A histidine on one strand of the target lies beside a tryptophan from the starting nanobody's CDR3, and an acidic target loop runs nearby. The target is a CHRD domain-containing protein from Fulvivirga, possibly just one domain of it. Every structure and change in binding here comes from a prediction model, with nothing measured in a lab.

Target: MKKLLLIVSLIWITSCNEEEEVSDYTGNQVTYDLIQSSDFPIQGTATFRERRDSNIELLIELTGTEGEIEHPAHLHYGDVSTSDAEVAKLLLPVRGTSGKSVTIFNRLNDETLITYNDMLTFDGHIKVHLDGGANKSTILASGNIGSAYTKNPSTGRKDVSDCKME

Starting nanobody: EVQLVESGGGVVQPGGSLRLSCAASGSISSIAIMAWYRQAPGKQRELVALINTAGRIRSADSVKGRFTISRVNAKDTVYLQMNSLRPEDTALYYCYMKVLGWDYEEKYWGQGTLVTVSS

Computed backbone of the complex, before any changes:
């Protein structure tokens, strides 16, 4: 095992590669809070970044997750308190071990084309669920985005409605 | 495996009407988005009309006001009522269904039904 020499070489290589790559991102981004929505101490953020290829990148980062579980994540239409809010986009699940999910997209579930600028005024919210089975009604973290956030910033907890798959 | 079976295609004169039907071989319609696509010779496949799980409809500008999509969930069936048909509507029409699960999606295509609009 080349422990010390390999570490030094990797550090040197990464230092030499600084600032030489063309970014995949335009530099536009927005971050929303995902508020603890259950007794589990889980919360974090959702960050929308604009990519140069016109895709949206949605990064969910949660603290307090653990284990080899995948937590389903959904983008919904409407305010986070809306009962039976329709799912606008299935997101990649948040992995328990990392607390992270990255979804790259340019279409909603109904095949509507959507851009980063459209997301800035999107009337919707994000929910992250405990699982897809018996506990799917347990919401770990949630929050308003876009125009729903501007009108009513996320407070999350007891007001969060169950996800409706449609 | 889910299979989609289209019917109702045929030859019709300009200004005529046709009704396309597509039935799924499984009980999926309550959680599926349903649509019709078409492909004319030498062209790419294009969306004609889509109806989501809540019954909201989206249609291509070229067919708006002439074509109406509908669904009957109890029959796992989607319909396309085509009125005021034009020669440019001549195409192979494909049924499309996208099943939305809690954490997955699955897409299904029919084999297509031919619509010919000619004198």
């Amino acid at each position: 095992m080349k422990k010390l020499l390999l570490i030094v070489s990797l550090i040197w290589i990464t230092s030499c590669n600084e600032e030489e790559e063309v970014s995949d991102y335009t530099g536009n981004q927005v971050t929303y809070d995902l508020i603890q929505s259950s007794d589990f101490p889980i919360q974090g953020t959702a960050t929308f970044r604009e990519r140069r290829d016109s895709n949206i990148e949605l990064l969910i980062e949660l603290t307090g997750t653990e284990g080899e579980i995948e937590h389903p994540a959904h983008l919904h239409y409407g305010d986070v308190s809306t009962s039976d809010a329709e799912v606008a986009k299935l997101l990649l699940p948040v992995r328990g071990t990392s607390g992270k999910s990255v979804t790259i997209f340019n279409r909603l579930n109904d095949e509507t084309l959507i851009t980063y600028n459209d997301m800035l005024t999107f009337d919707g919210h994000i929910k992250v669920h405990l699982d897809g089975g018996a506990n799917k009604s347990t919401i770990l973290a949630s929050g308003n985005i876009g125009s729903a956030y501007t009108k009513n910033p996320s407070t999350g907890r007891k007001d969060v409605s169950d996800c409706k798959m449609e | 495996e889910v299979q989609l079976v289209e019917s109702g295609g045929g030859v019709v004169q300009p200004g005529g009407s046709l009704r396309l039907s597509c039935a799924a071989s499984g009980s999926i319609s309550s959680i599926a988005i349903m649509a019709w696509y078409r492909q004319a010779p030498g062209k790419q496949r294009e969306l004609v009309a889509l109806i989501n799980t809540a019954g909201r409809i989206r249609s291509a500008d070229s067919v708006k006001g002439r074509f109406t999509i509908s669904r009957v969930n109890a029959k796992d069936t989607v319909y396309l009522q085509m009125n005021s048909l034009r020669p440019e509507d001549t195409a192979l029409y494909y049924c499309y269904m996208k099943v939305l699960g809690w954490d997955y999606e699955e897409k299904y295509w029919g084999q297509g039904t031919l619509v010919t609009v000619s004198s």

Numbering runs sequentially along each chain and follows no antibody scheme. Every swap is made in the binder.

## Round 1

Q: Binder Y96 hydrogen-bonds to target E111. W102 lies against target P72, H74, H129, G132, K136, C163 and M165, with hydrogen bonds to H74 and the D131 backbone. What do Y96K and W102Q do together?

A: Predicted binding is greatly reduced, and no reliable pose emerges. Both aromatic rings go at once, so neither loss can be singled out.

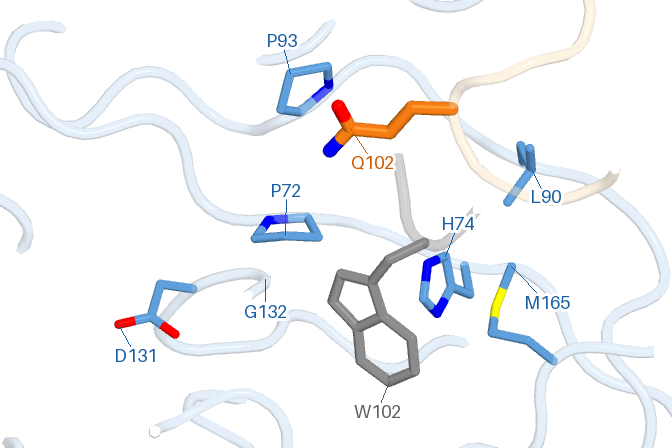
W102Q near target P72, H74 and G132, with the variant laid onto the earlier pose (old side chain gray, new one orange, target residues blue). In every panel, a dashed line is a polar contact in that particular model; the description keeps to bonds found in a majority of the models.

## Round 2

Q: Binder R58 hydrogen-bonds to the backbone of target D110 and E111 and touches T112. K98 bonds to the target's N109 backbone and forms a salt bridge with E111. What follows from R58G with K98S?

A: The pair is predicted to impair binding severely, leaving the pose uncertain. Removing both positive charges from beside an acidic loop is a plausible cause.

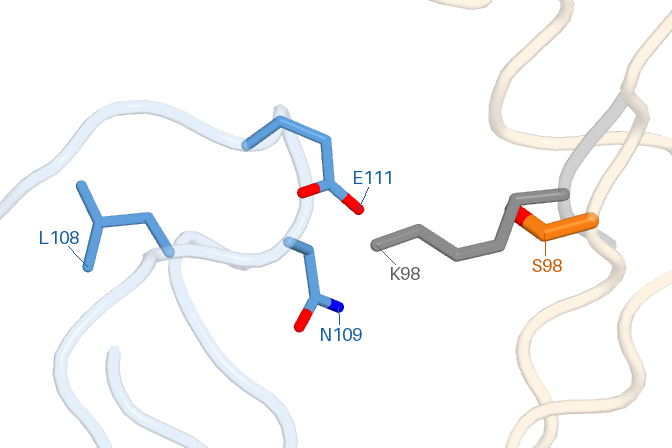
K98S beside target L108, N109 and E111.

## Round 3

Q: Binder L50 rests against target D110 and E111. How does L50F fare?

A: Predicted binding is essentially unchanged, so L50 stays. The phenylalanine touches the same residues, while binder I33 loses contact with target N109. The extra bulk seems to fit without adding anything.

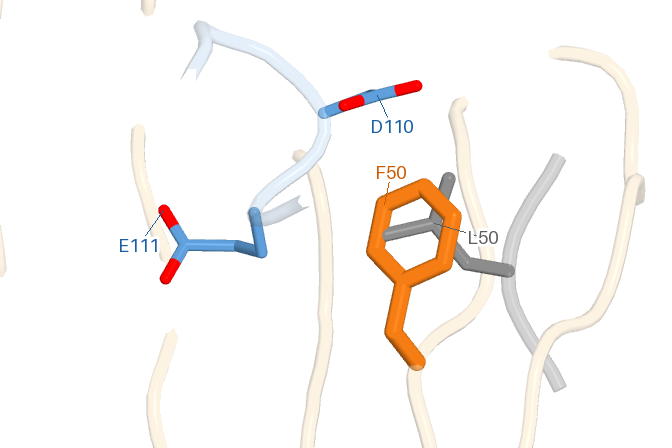
L50F beside target D110 and E111.

## Round 4

Q: Binder R58 bonds to the acidic loop's backbone, and G101 grazes target L90 and M165. What about R58E with G101F?

A: Predicted binding is about the same, and neither swap is kept. E58 forms a salt bridge with target R107, F101 only brushes L90, and contacts from binder I33 to N109 and from W102 to C163 and M165 disappear. The new bridge may offset the losses.

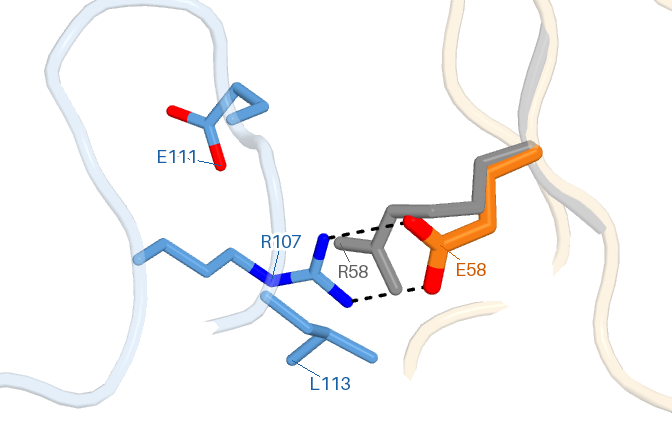
R58E near target R107, E111 and L113, with the old binder laid onto the new pose.

## Round 5

Q: Binder Y96 donates a hydrogen bond to target E111. What does Y96N do alone?

A: It is predicted to impair binding sharply, and the binder cannot be placed with confidence. Asparagine can also donate hydrogen bonds, but probably lacks the tyrosine's reach and bulk.

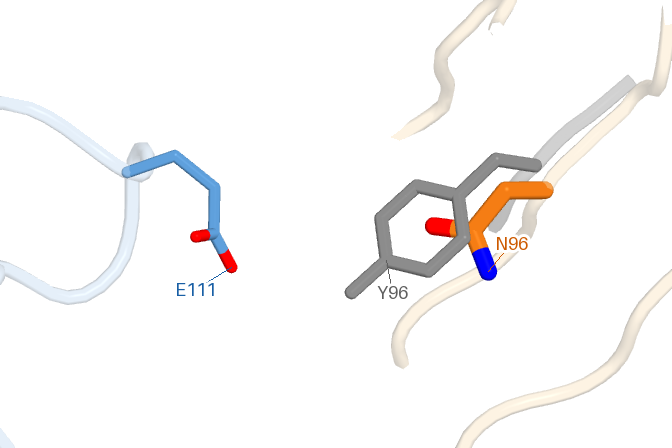
Y96N near target E111.

## Round 6

Q: Binder T53 touches target E166 and hydrogen-bonds to its backbone, while Y96 bonds to E111. How do T53V and Y96I fare?

A: Predicted binding is reduced, with no dependable pose. Each swap removes a hydroxyl. The previous round makes position 96 a suspect, though the effects are not separated here.

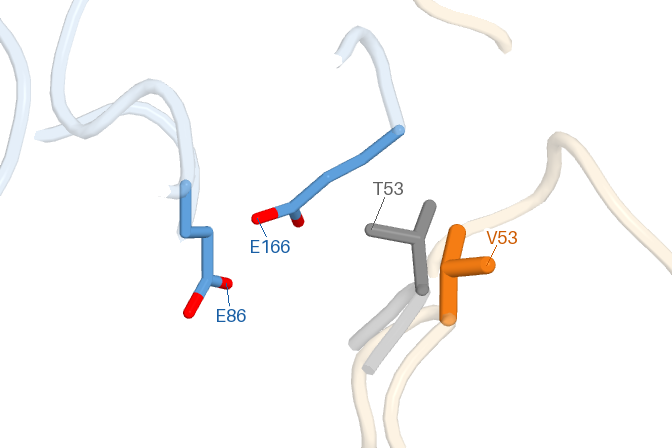
T53V near target E86 and E166.

## Round 7

Q: Binder Y104 makes only glancing contact with target L90. What is the effect of Y104A?

A: The swap is predicted to impair binding, and the pose becomes doubtful. So faint a contact does not explain the loss.

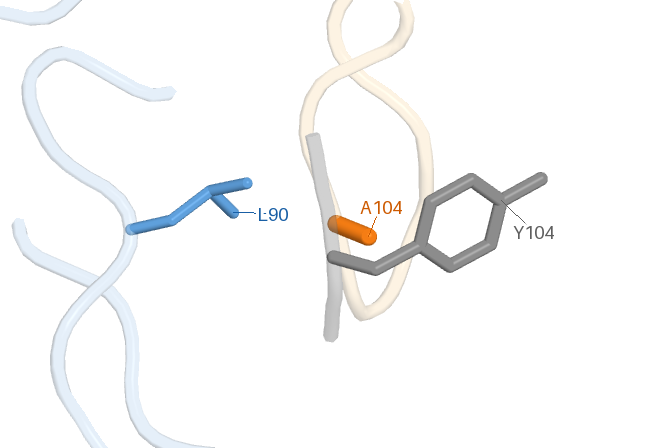
Y104A near target L90.

## Round 8

Q: Binder W102 spreads across the target patch around P72, H74 and H129. What happens with W102L?

A: Predicted binding is heavily reduced, and no convincing pose remains. Leucine keeps the hydrophobic character, so the patch probably needs the broad indole ring itself.

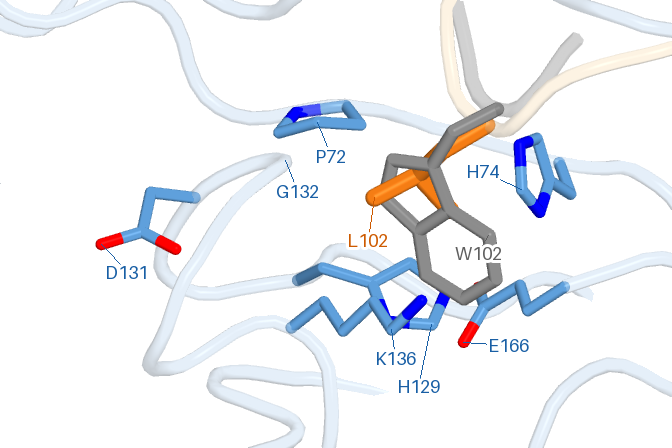
W102L among target P72, H74, H129, G132 and K136.

## Round 9

Q: Binder T53 contacts E166, the target's last residue. How does T53K fare?

A: Predicted binding is improved, and this becomes the running best. K53 has no consistent partner, and contacts from binder I33 to N109, L50 to D110 and W102 to M165 are lost. The contacts do not explain the gain, though added positive charge may suit this acidic surface.

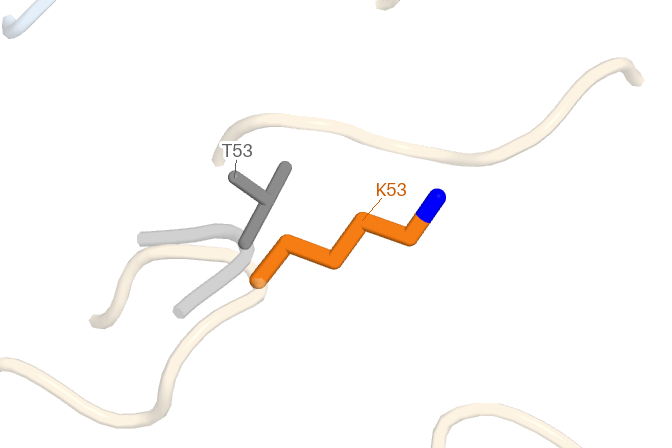
T53K, with the old binder laid onto the new pose and no target residue close enough to draw.

## Round 10

Q: In the running best, W102 covers target P72, H74, H129, G132 and K136, and its backbone bonds to H74. What does W102H do?

A: It is predicted to impair binding greatly, with no trustworthy pose. Histidine offers an aromatic ring and an NH, but is presumably too small and polar to replace tryptophan.

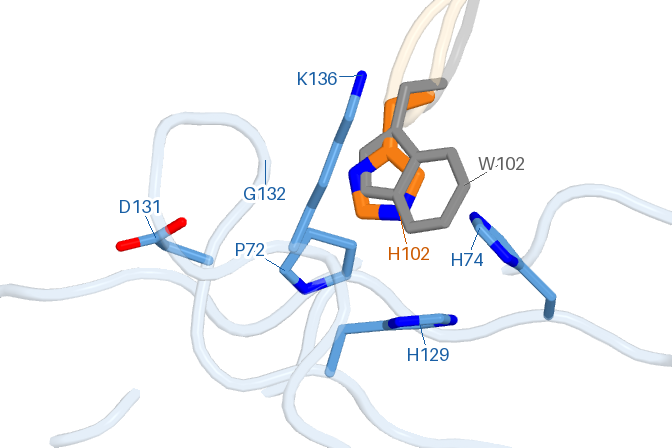
W102H among target P72, H74, H129, G132 and K136.

## Round 11

Q: Binder E105 lightly brushes target K89, L90 and N109. What comes of E105Y?

A: Predicted binding is much reduced, and the pose is unresolved. The light contacts say little about why. Losing a negative charge near K89, or crowding CDR3 with a ring, might contribute.

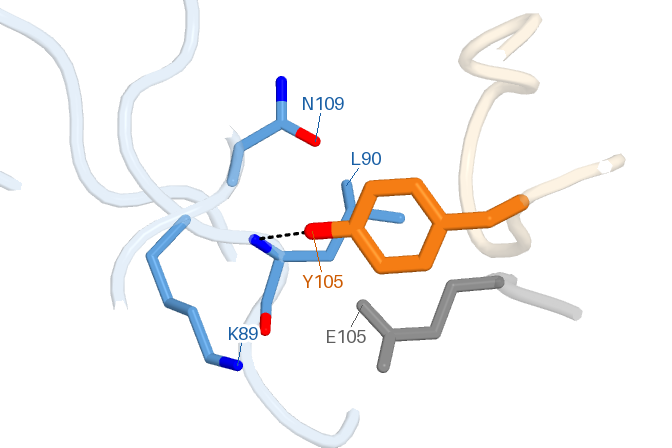
E105Y near target K89, L90 and N109.

## Round 12

Q: Binder L100 leans on target N109. How does L100G fare?

A: The swap is predicted to impair binding strongly, and the model settles on no firm pose. Glycine removes the packing surface and may also loosen the loop that carries W102.

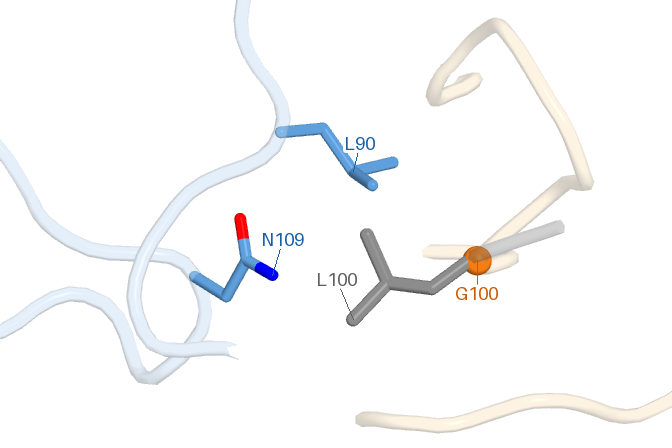
L100G near target L90 and N109, with the variant laid onto the earlier pose.

## Round 13

Q: Binder K98 bonds to the backbone of target N109 and pairs with E111. What is the effect of K98H?

A: Predicted binding is reduced. H98 only skims both residues, and binder Y96 loses its packing against E111, although W102 gains a bond to the D131 backbone and E105 meets L90. Shorter and mostly uncharged, histidine probably cannot stand in for the lysine's salt bridge.

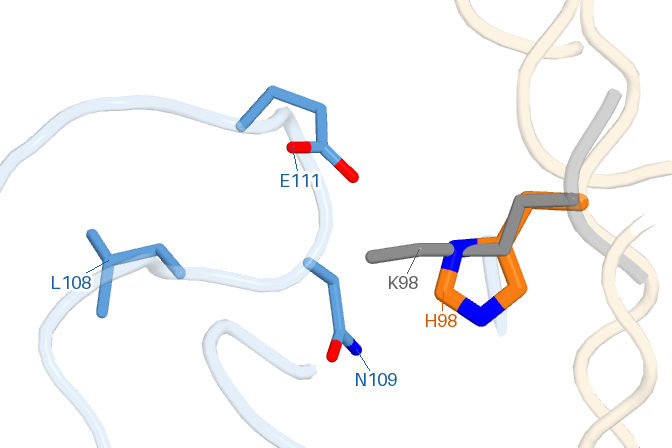
K98H beside target L108, N109 and E111.

## Round 14

Q: Binder I33, in CDR1, now just grazes target N109 and D110. What does I33A do?

A: It is predicted to improve binding and joins T53K in the running best. The pose shifts: A33 meets target E111, binder A32 and N52 meet D110, and R58 meets L113. Hydrogen bonds from binder Y37 to E111 and from R58 to the D110 backbone and T112 are lost. The smaller side chain probably lets the acidic loop sit closer to CDR1.

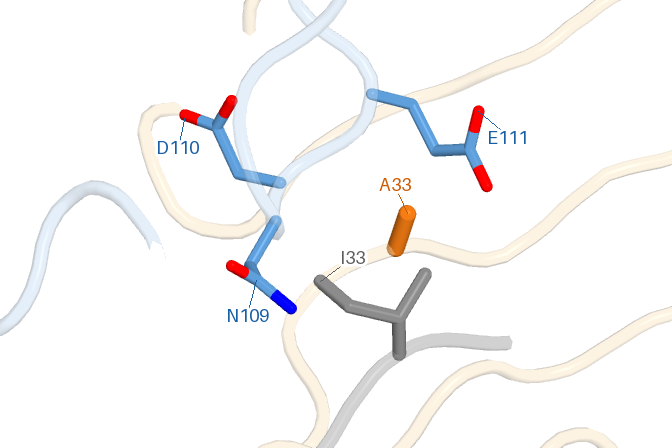
I33A beside target N109, D110 and E111.

## Round 15

Q: Binder R56 has only slight contact with target T112, as Y104 does with L90. What follows from R56N with Y104S?

A: Predicted binding is improved, and both swaps enter the running best. N56 holds no lasting contact, S104 still skims L90, and binder L100 loses its packing against L90. These contacts do not account for the gain, and neither swap can take the credit alone.

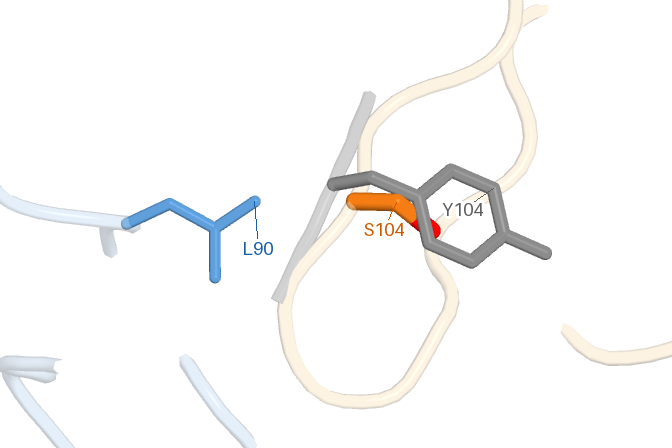
Y104S near target L90.

## Round 16

Q: Binder N56 has no regular partner, while R58 touches target L113 and sits near the like-charged R107. How do N56R and R58K fare?

A: Together they are predicted to impair binding substantially. R56 brushes T112, K58 stays near R107 without the L113 contact, and binder A33 loses E111. Restoring a positive charge while giving up packing may be the cost, but the swaps are not separated.

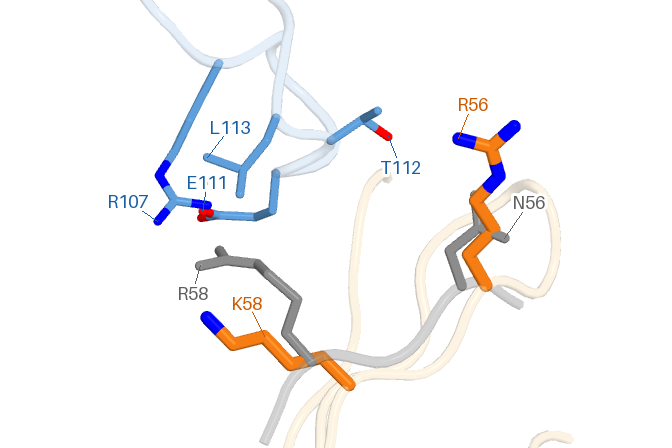
R58K and N56R near target R107, E111, T112 and L113.

## Round 17

Q: Binder A32 sits against target D110, and A33 against E111. What do A32F and A33T do?

A: Predicted binding is greatly reduced, despite new contacts. F32 touches N109 and D110, T33 bonds to the D110 backbone, and binder L100 reaches V87 and L90. Added bulk may disturb the close fit of CDR1, though either swap could be responsible.

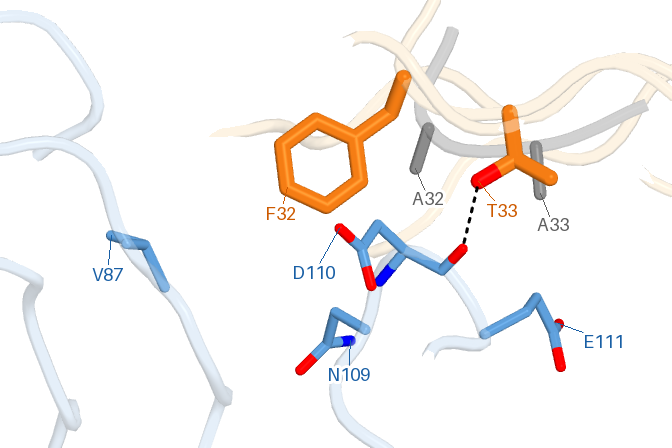
A32F and A33T near target V87, N109, D110 and E111.

## The overall best

The design from round 15 carries I33A, T53K, R56N and Y104S. Its predicted binding is greatly improved over the start, and its interface is modelled with confidence.

Final nanobody: EVQLVESGGGVVQPGGSLRLSCAASGSISSIAAMAWYRQAPGKQRELVALINKAGNIRSADSVKGRFTISRVNAKDTVYLQMNSLRPEDTALYYCYMKVLGWDSEEKYWGQGTLVTVSS

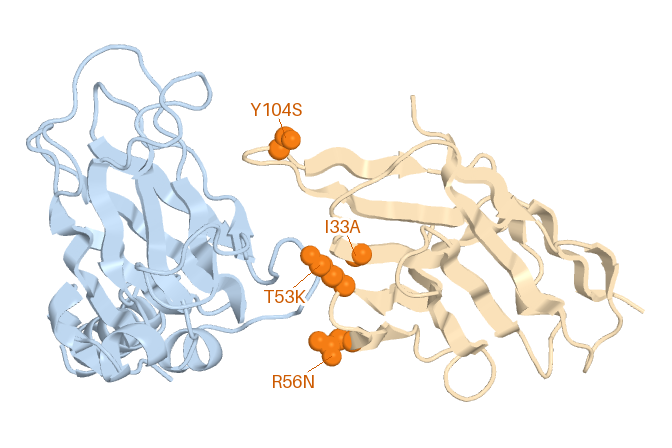
The whole final complex, with the target pale blue, the binder pale orange and the side chains that differ from the start as orange spheres.

## What this target wants

The predictions favor a binder that holds two areas. The patch around target P72, H74 and H129 wants tryptophan at binder position 102, where leucine and histidine both fall far short. Beside it, binder D103 hydrogen-bonds to H74 in the final model.

The target loop from N109 to T112 favors a long, positive side chain at 98 to pair with E111, and leucine over glycine at 100 against N109. Binder N52 and E105 supply hydrogen bonds to this loop. Small residues at 32 and 33 appear to let it come close, and lysine is favored at 53, where it forms a salt bridge with target E86 in the final model.

Tyrosine is worth keeping at 96, since every variant replacing it has lower predicted binding, although its E111 bond is absent from the final model. N56 and S104 are supported only as a pair, and alanine at 104 is disfavored. Position 50 tolerates phenylalanine, while the needs of 58 remain unsettled because it never changes alone. The predictions argue against shrinking 98, 100 or 102, placing tyrosine at 105, or enlarging 32 and 33 together, even when that adds contacts.